Changing a nanobody against a VRR-NUC domain-containing protein

The target, a VRR-NUC domain-containing protein from Pseudomonadota: MRESKIEAYLVQRVKALGGEVRKVKWIGRNSAPDRIVMLPDNTFWAELKATGEKPTAAQIREHKRMRDMGQRVEVIDSIERIEELLG

The starting nanobody, numbered sequentially rather than by an antibody scheme: QVQLQESGGGLVQAGGSLRLSCAASGSISDDTNLGWYRQAPGKLRELVAAIAFLDIPVYADSVKGRFTISRDNAKNTVYLQMNSLKAEDTAVYYCNALTVENDDLRDYWGQGTQVTVSS

Modelled complex:
Amino acid sequence: MRESKIEAYLVQRVKALGGEVRKVKWIGRNSAPDRIVMLPDNTFWAELKATGEKPTAAQIREHKRMRDMGQRVEVIDSIERIEELLG
Amino acid sequence: QVQLQESGGGLVQAGGSLRLSCAASGSISDDTNLGWYRQAPGKLRELVAAIAFLDIPVYADSVKGRFTISRDNAKNTVYLQMNSLKAEDTAVYYCNALTVENDDLRDYWGQGTQVTVSS
């Protein structure tokens, strides 16, 4: 399944829960997660991948830095993963 | 470019039903997700229902069990069957297309159709 289809499902699913999603890009830095997901009681950063694809080494390093600062970073490569996170 | 034309709105008594239609034209692909949002006066626009690829529907909690979204791919048309209508369903209903352009997601909107539920 292509990344863009998984991403569109995430956006629509979050909006159905009354949440907000924003595209993320670091200024002057690489490997930002693709989206931030904001729900009233649950905020996390989402790295979207096509089915079976993994984050790059640079992305893994950035995600670790973010998690070390208490941020929740989720790698999402399936519809099933989205339902686990939001369901 | 995606163009969307809604129809089927109107005045209905509480407990009644309406069926909305939205015909989509332009750059439509199997990556295009169609759906319905609504906006009541003084409120933010909210998602009502959407249908993803492989006909997987998404609904707002407030409409589950009462509203059904469906898609006719041959006509590039999405439908919203609204049953057991309540006063709080009164809003302008907008058709939406969420499609991929230049590796990003883009929304397109219809002009809206008024749904008014009287008690």
């Amino acid at each position: 399944m292509r990344e863009s289809k998984i991403e569109a499902y995430l956006v629509q699913r979050v909006k159905a829960l009354g949440g907000e999603v924003r595209k993320v890009k670091w200024i002057g830095r690489n490997s930002a997660p693709d989206r931030i997901v904001m729900l009233p009681d649950n905020t996390f950063w989402a790295e979207l991948k096509a089915t079976g694809e993994k984050p790059t080494a640079a992305q893994i390093r950035e995600h670790k830095r973010m998690r070390d600062m208490g941020q929740r970073v989720e790698v999402i490569d399936s519809i099933e993963r989205i339902e686990e996170l939001l369901g | 470019q995606v163009q969307l034309q809604e129809s089927g709105g109107g005045l209905v008594q509480a407990g009644g039903s309406l069926r909305l239609s939205c015909a989509a034209s332009g750059s439509i692909s199997d990556d295009t997700n169609l759906g319905w949002y609504r906006q009541a006066p003084g409120k933010l626009r909210e998602l009502v229902a959407a249908i993803a690829f492989l006909d997987i529907p998404v609904y707002a909690d407030s409409v589950k069990g009462r509203f059904t979204i469906s898609r006719d791919n041959a006509k590039n048309t999405v439908y919203l069957q609204m049953n057991s209508l309540k006063a709080e369903d009164t809003a302008v209903y907008y058709c939406n297309a969420l499609t991929v352009e230049n590796d990003d997601l883009r929304d397109y909107w219809g002009q809206g159709t008024q749904v008014t539920v009287s008690s």

All structures and outcomes here are computed predictions, not measurements, and real binding may differ.

1. The first variant makes the CDR3 changes L98F and V100I. In the starting design, Leu98 rests against target Ala8 and Gln12, and Val100 against target Ser4. The pair is predicted to be harmless but brings no gain, so the starting design remains the incumbent. Phe98 also reaches target Val11, while Ile100 moves to target Glu7. Binder Asn33, however, loses its hydrogen bond to target Gln12, and binder Tyr37 leaves target Lys15, so gains and losses may cancel.

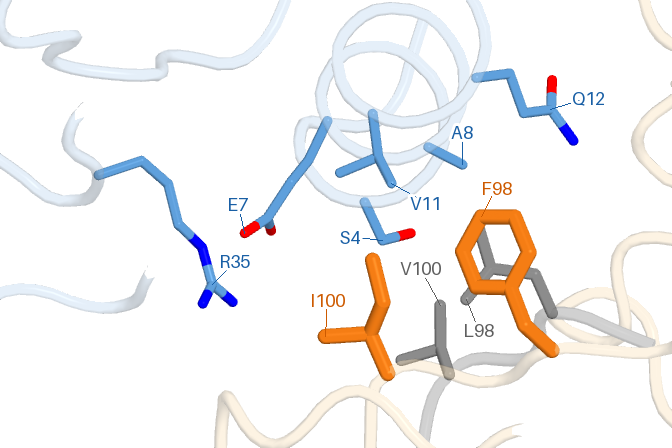
L98F and V100I, with old side chains in gray, new ones in orange, and target residues including Ser4, Glu7, Val11 and Gln12 in blue. Throughout, dashed lines are the polar contacts of just the one model drawn; some don't hold up in repeat predictions, and the text doesn't count them.

2. Next come V58I in CDR2 and D103G in CDR3. Val58 lies against target Tyr9 and Arg13, whereas Asp103 has no stable partner on the target. Together the changes are predicted to be helpful, and both enter the incumbent. Ile58 keeps the old contacts and adds target Gln12, although binder Ala50 and Ile56 lose some packing. Its extra methyl group may fit the target helix more fully, but Gly103, which makes no lasting contact, could also contribute by loosening its loop.

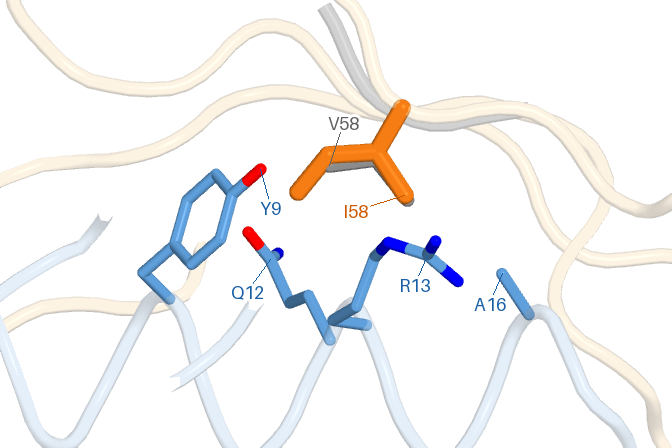
V58I beside target Tyr9, Gln12, Arg13 and Ala16.

3. L98F is now made alone, replacing the leucine that touches target Ala8 and Gln12. It is predicted to be harmful and is dropped. The ring again extends to target Val11, but target Gln12 loses both its hydrogen bond with binder Asn33 and its contact with binder Leu47. A bulky, rigid ring probably disturbs the arrangement around that glutamine.

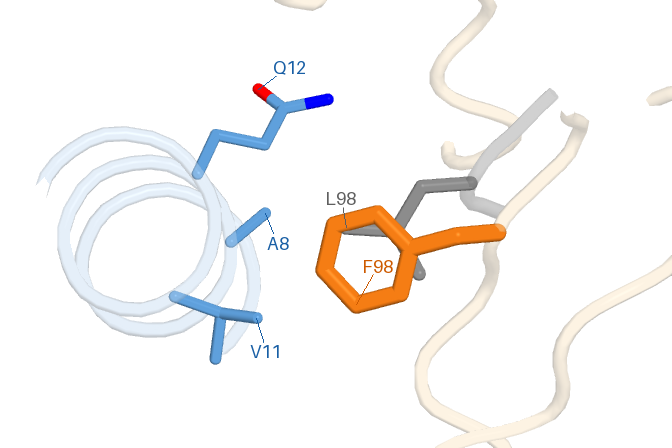
L98F with target Ala8, Val11 and Gln12.

4. This variant combines L54E and I56L in CDR2. Leu54 has no consistent target contact, and Ile56 only grazes target Tyr9 and Ile79. The combination is predicted to be helpful and becomes the incumbent. Leu56 settles against target Tyr9, Glu54 has no steady partner in this model, and binder Val100 slips off target Ser4. Leucine branches farther from the backbone than isoleucine and may meet the aromatic ring better, while glutamate may suit an exposed position. Their effects cannot be separated here.

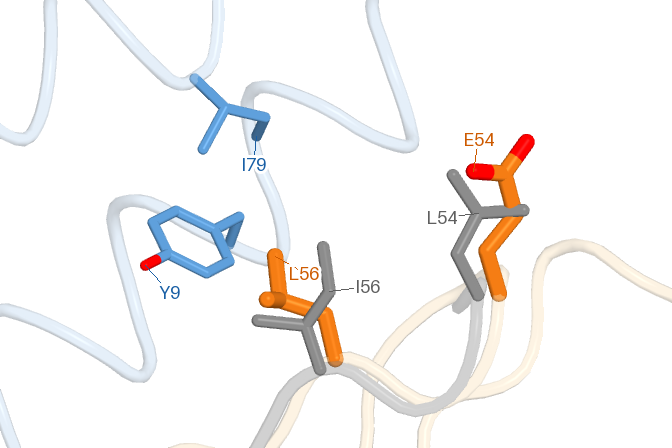
I56L and L54E, shown with target Tyr9 and Ile79.

5. L105E puts a charge in CDR3, where Leu105 sits against target Glu7 and Ala8. The change is predicted to be very harmful, and the incumbent stays. Glu105 forms salt bridges with target Lys15 and Arg35 but gives up the leucine's packing. Binder Tyr37 also leaves target Lys15, and binder Leu98 leaves target Ala8. Salt bridges require charged groups to shed water, and these may not repay the lost nonpolar contact.

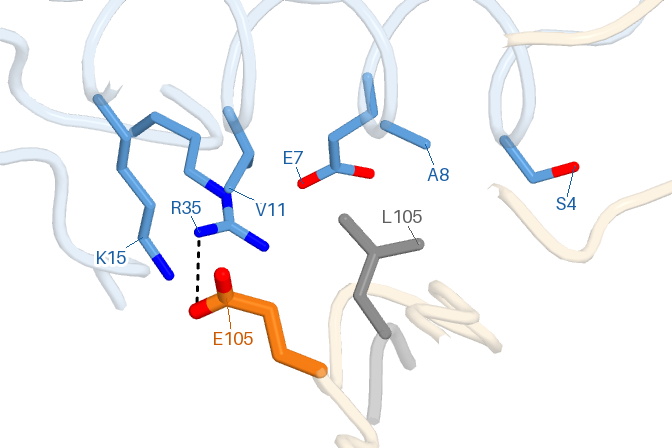
L105E among target residues including Glu7, Ala8, Lys15 and Arg35.

6. L98F is tried on the present incumbent, whose Leu98 still contacts target Ala8 and Gln12. Here it is predicted to be very harmful, so leucine is kept. As in variant 3, Phe98 gains target Val11 while target Gln12 loses its hydrogen bond to binder Asn33 and its contact with binder Leu47. The repetition suggests that the ring gains surface at its neighbors' expense.

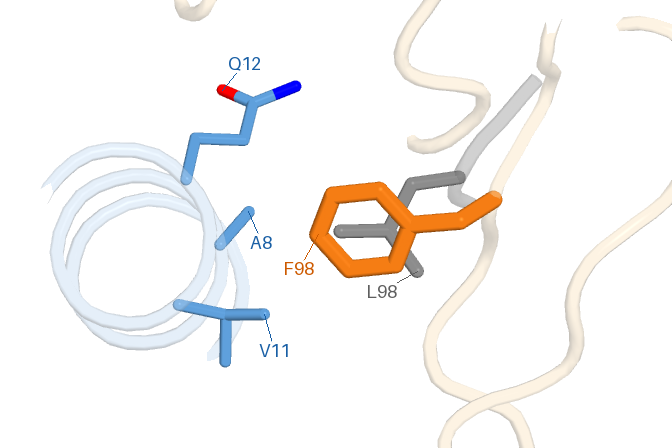
L98F next to target Ala8, Val11 and Gln12.

7. A52T enlarges a CDR2 alanine that only brushes target Tyr9. This is predicted to be helpful, and Thr52 is carried forward. The threonine touches that tyrosine just as lightly, so direct contact does not explain the gain. Elsewhere, binder Ala50 returns to target Gln12, and binder Asn96 forms a hydrogen bond with it. The benefit may therefore be indirect, through better positioning of nearby side chains.

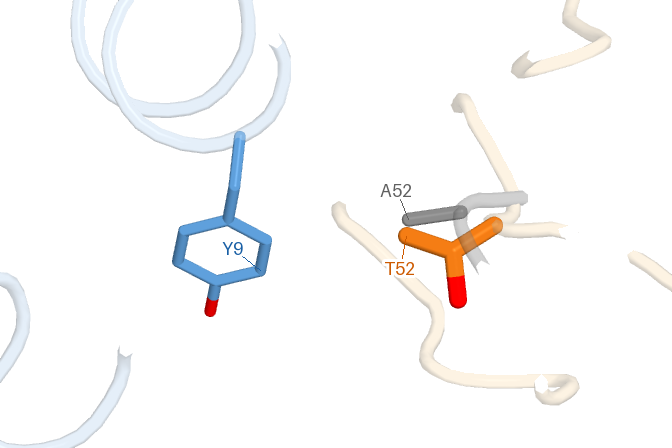
A52T near target Tyr9.

8. L98F and V100I are paired again, with Leu98 starting on target Ala8 and Gln12, and Val100 on target Ser4. On this incumbent the pair is predicted to be very harmful and is discarded. The nanobody shifts, placing Phe98 on target Val11 and Gln12, and Ile100 on target Glu7 and Ala8. Binder Asp30 loses a salt bridge to target Arg2, and binder Asn33 its hydrogen bond to target Gln12. Changes tolerated at the start may cost more once there is a better fit to disrupt.

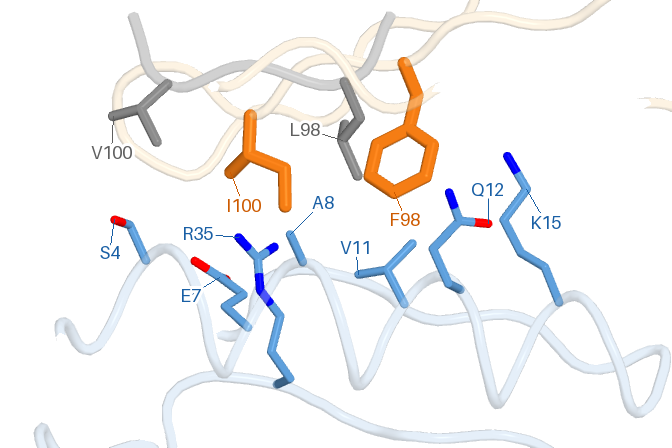
L98F and V100I with target residues including Ser4, Glu7, Ala8, Val11 and Gln12.

9. L105E again replaces the leucine lying on target Glu7 and Ala8, now with Thr52 present. The prediction is that it is very harmful, leaving the incumbent as it is. Glu105 pairs with target Arg35, but the leucine's contacts vanish, and the binder's framework residues Tyr37 and Leu47 lose target Lys15 and Gln12, respectively. Charge pairing alone seems a poor substitute for this packing.

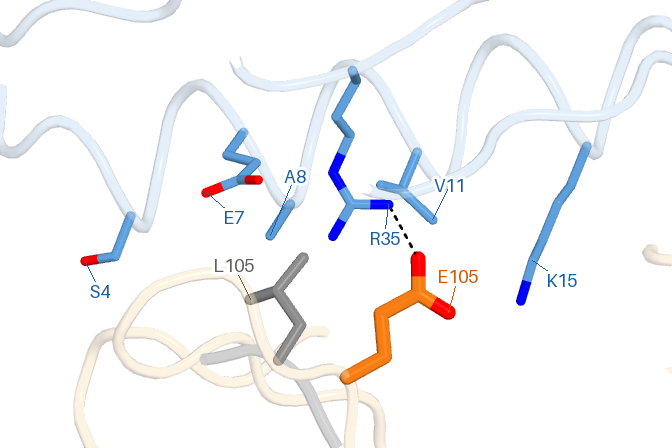
L105E with target residues including Glu7, Ala8 and Arg35.

10. D30E in CDR1 accompanies V100I. Asp30 has a salt bridge with target Arg2 and a backbone hydrogen bond with target Lys5, while Val100 touches target Ser4. Predicted to be very harmful, the pair is not kept. Ile100 stays on that serine, but Glu30 holds no stable contact, and binder Glu54 loses the salt bridge it makes to target Lys5 in the incumbent. The longer acid may fit poorly, though either change could be responsible.

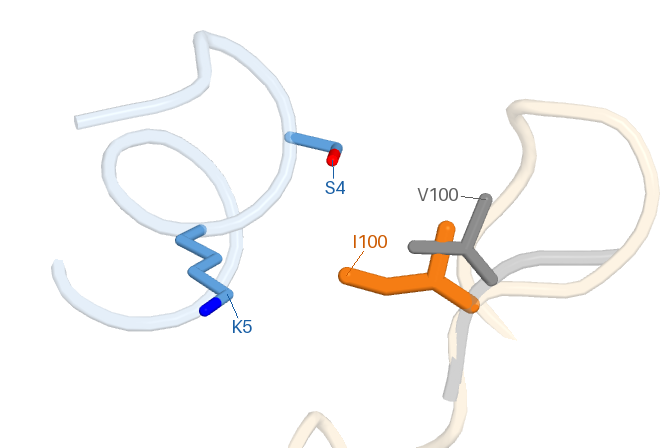
V100I beside target Ser4 and Lys5.

11. D30E and D107E each lengthen an acidic side chain. Asp30 engages target Arg2 and Lys5, and Asp107 in CDR3 scarcely reaches target Lys15. The two together are predicted to be very harmful, and neither is retained. Glu30 keeps the bridge to target Arg2, and Glu107 gains one to target Lys15, yet binder Asn33 and Asn96 lose their hydrogen bonds to target Gln12. Those losses plausibly outweigh the new charge pair.

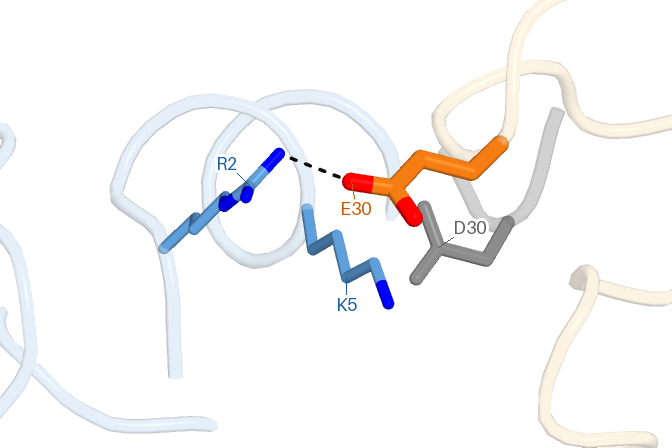
D30E with target Arg2 and Lys5.

12. V100I is combined with L105E, altering the valine on target Ser4 and the leucine on target Glu7 and Ala8. This variant is predicted to be harmless, about level with the incumbent, which stays. Glu105 bridges to target Lys15 and Arg35, while Ile100 spreads over target Ser4, Glu7 and Ala8. Isoleucine may cover the patch that leucine vacates. Val100 also reached that patch in variant 5 without a rescue, so any compensation would seem to need the larger side chain or this background.

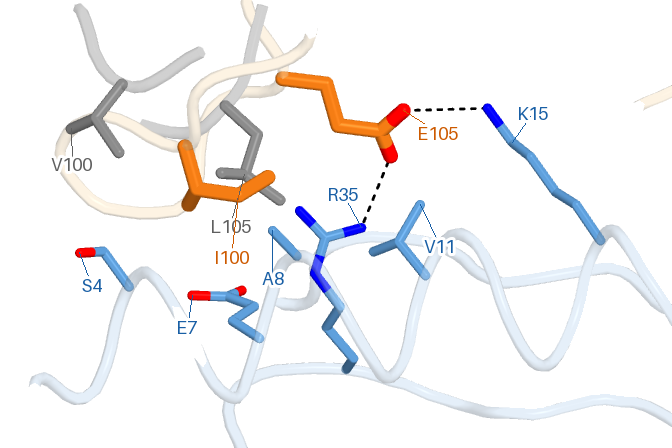
L105E and V100I amid target residues including Ser4, Glu7, Ala8, Lys15 and Arg35.

13. Y59V removes a ring from CDR2, and L105Y adds one to CDR3. Tyr59 makes only glancing contact with target Ala16, and Leu105 rests on target Glu7 and Ala8. The exchange is predicted to be very harmful and is set aside. Tyr105 keeps the leucine's partners and adds target Val11, but binder Tyr37 and Leu47 both come away from target Lys15. The larger ring may displace the framework, or Tyr59 may be needed to support it.

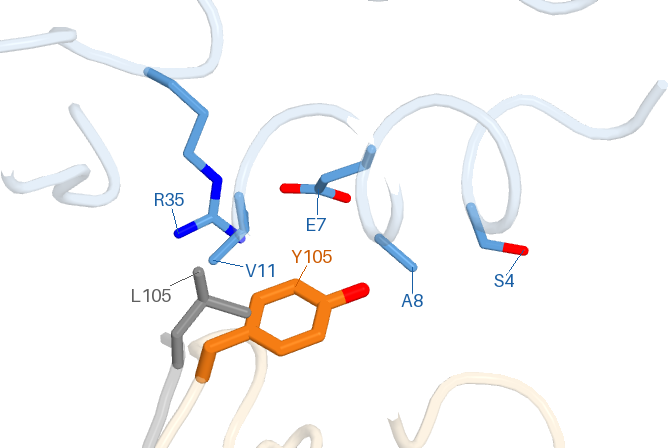
L105Y, with the old binder laid onto the new pose, near target residues including Glu7, Ala8 and Val11.

14. A50N and E54Q both fall in CDR2, where Ala50 sits against target Gln12 and Glu54 pairs with target Lys5. They are predicted to be very harmful, so the incumbent stands. The variant cannot be placed reliably on the target, which leaves no new contacts to interpret. Asparagine may crowd a space suited to alanine, and glutamine lacks the charge for a salt bridge.

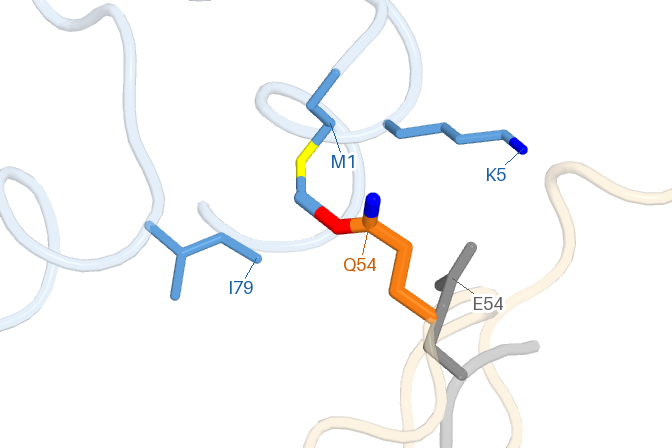
E54Q with target Met1, Lys5 and Ile79.

15. I58N and L98K make two nonpolar positions polar. Ile58 contacts target Tyr9, Gln12 and Arg13, and Leu98 contacts target Ala8 and Gln12. This pair is predicted to be very harmful and is not adopted. No trustworthy binding arrangement emerges. A likely cause is the loss of hydrophobic packing around target Gln12, although neither change is tested alone.

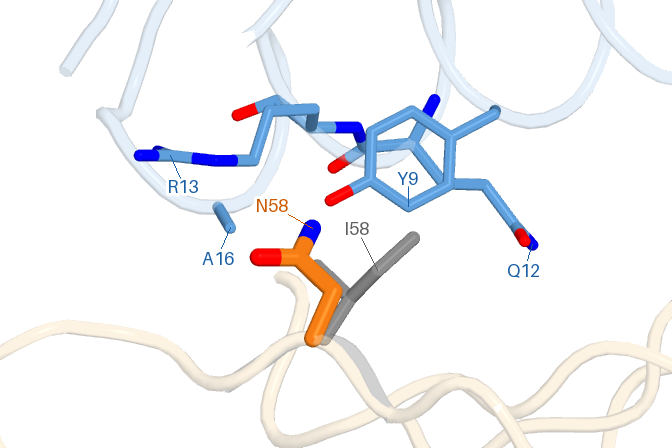
I58N, with the variant laid onto the earlier design's pose, beside target Tyr9, Gln12, Arg13 and Ala16.

16. D30N removes a charge, and D104E lengthens a CDR3 acid. Asp30 engages target Arg2 and Lys5, while Asp104 lies along target Lys23 and forms a salt bridge with it. The changes are predicted to be harmless, with no advantage over the incumbent, which is kept. Asn30 loses the bridge to target Arg2 but retains the backbone hydrogen bond with target Lys5, and Glu104 does what the aspartate did. The bridge from position 30 thus appears dispensable here.

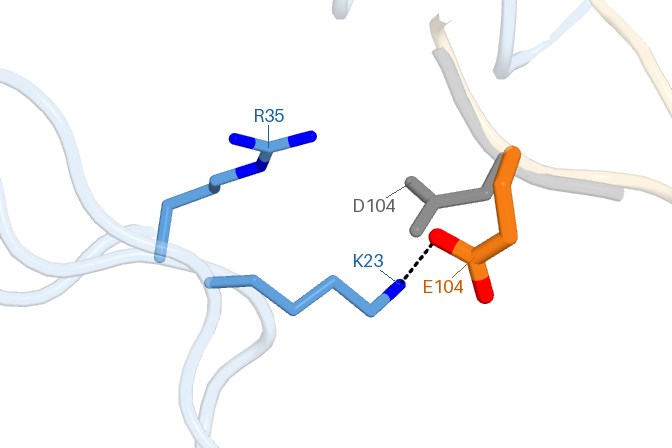
D104E with target Lys23 and Arg35.

17. V100I is made by itself, adding a methyl group to the residue on target Ser4. Alone, it is predicted to be very harmful, and valine stays. Ile100 touches target Ser4 and Lys5, but binder Asp30 loses its backbone hydrogen bond with that lysine, and binder Leu47 and Ala50 leave target Gln12. With Leu105 still in place, unlike in variant 12, the extra bulk may nudge the interface out of register. This change could also account for the result of variant 10.

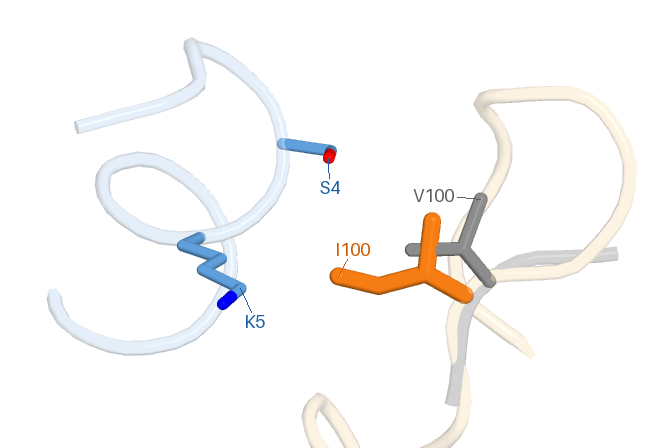
V100I next to target Ser4 and Lys5.

The best design overall is variant 7, which carries A52T, L54E, I56L, V58I and D103G. It is predicted to be far better than the start, and its interface is modelled with confidence.

Its sequence: QVQLQESGGGLVQAGGSLRLSCAASGSISDDTNLGWYRQAPGKLRELVAAITFEDLPIYADSVKGRFTISRDNAKNTVYLQMNSLKAEDTAVYYCNALTVENGDLRDYWGQGTQVTVSS

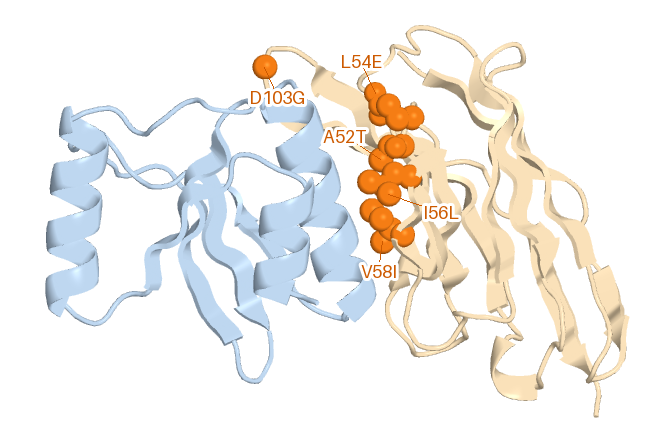
The whole final complex, with the target in pale blue, the binder in pale orange, and side chains that differ from the start as orange spheres.

For this target, the predictions favor small to medium aliphatic side chains along the helix running from target Ser4 to Ala16. Target Gln12 is central: binder Leu47, Ala50, Ile58 and Leu98 surround it, and binder Asn33 and Asn96 supply hydrogen bonds. Binder Leu56 covers target Tyr9 and Ile79, with Thr52 apparently helping indirectly. Binder Val100 and Leu105 cover target Ser4, Glu7 and Ala8, while the framework's Tyr37 and Leu47 hold target Lys15. Around this core, the favored design offers acids to the target's basic residues: Asp30 and Asp31 to Arg2, Glu54 to Lys5, and Asp104 to Lys23. Asn30 and Glu104 are tolerated together.

The predictions disfavor phenylalanine at binder position 98, and isoleucine at 100 or glutamate at 105 made singly. They also disfavor the combinations that put polar residues at 50, 58 and 98, glutamate at 30 or tyrosine at 105, though individual blame is uncertain there. An added contact or salt bridge is seldom expected to improve binding if it disturbs the packing and hydrogen bonds around target Gln12 and Lys15.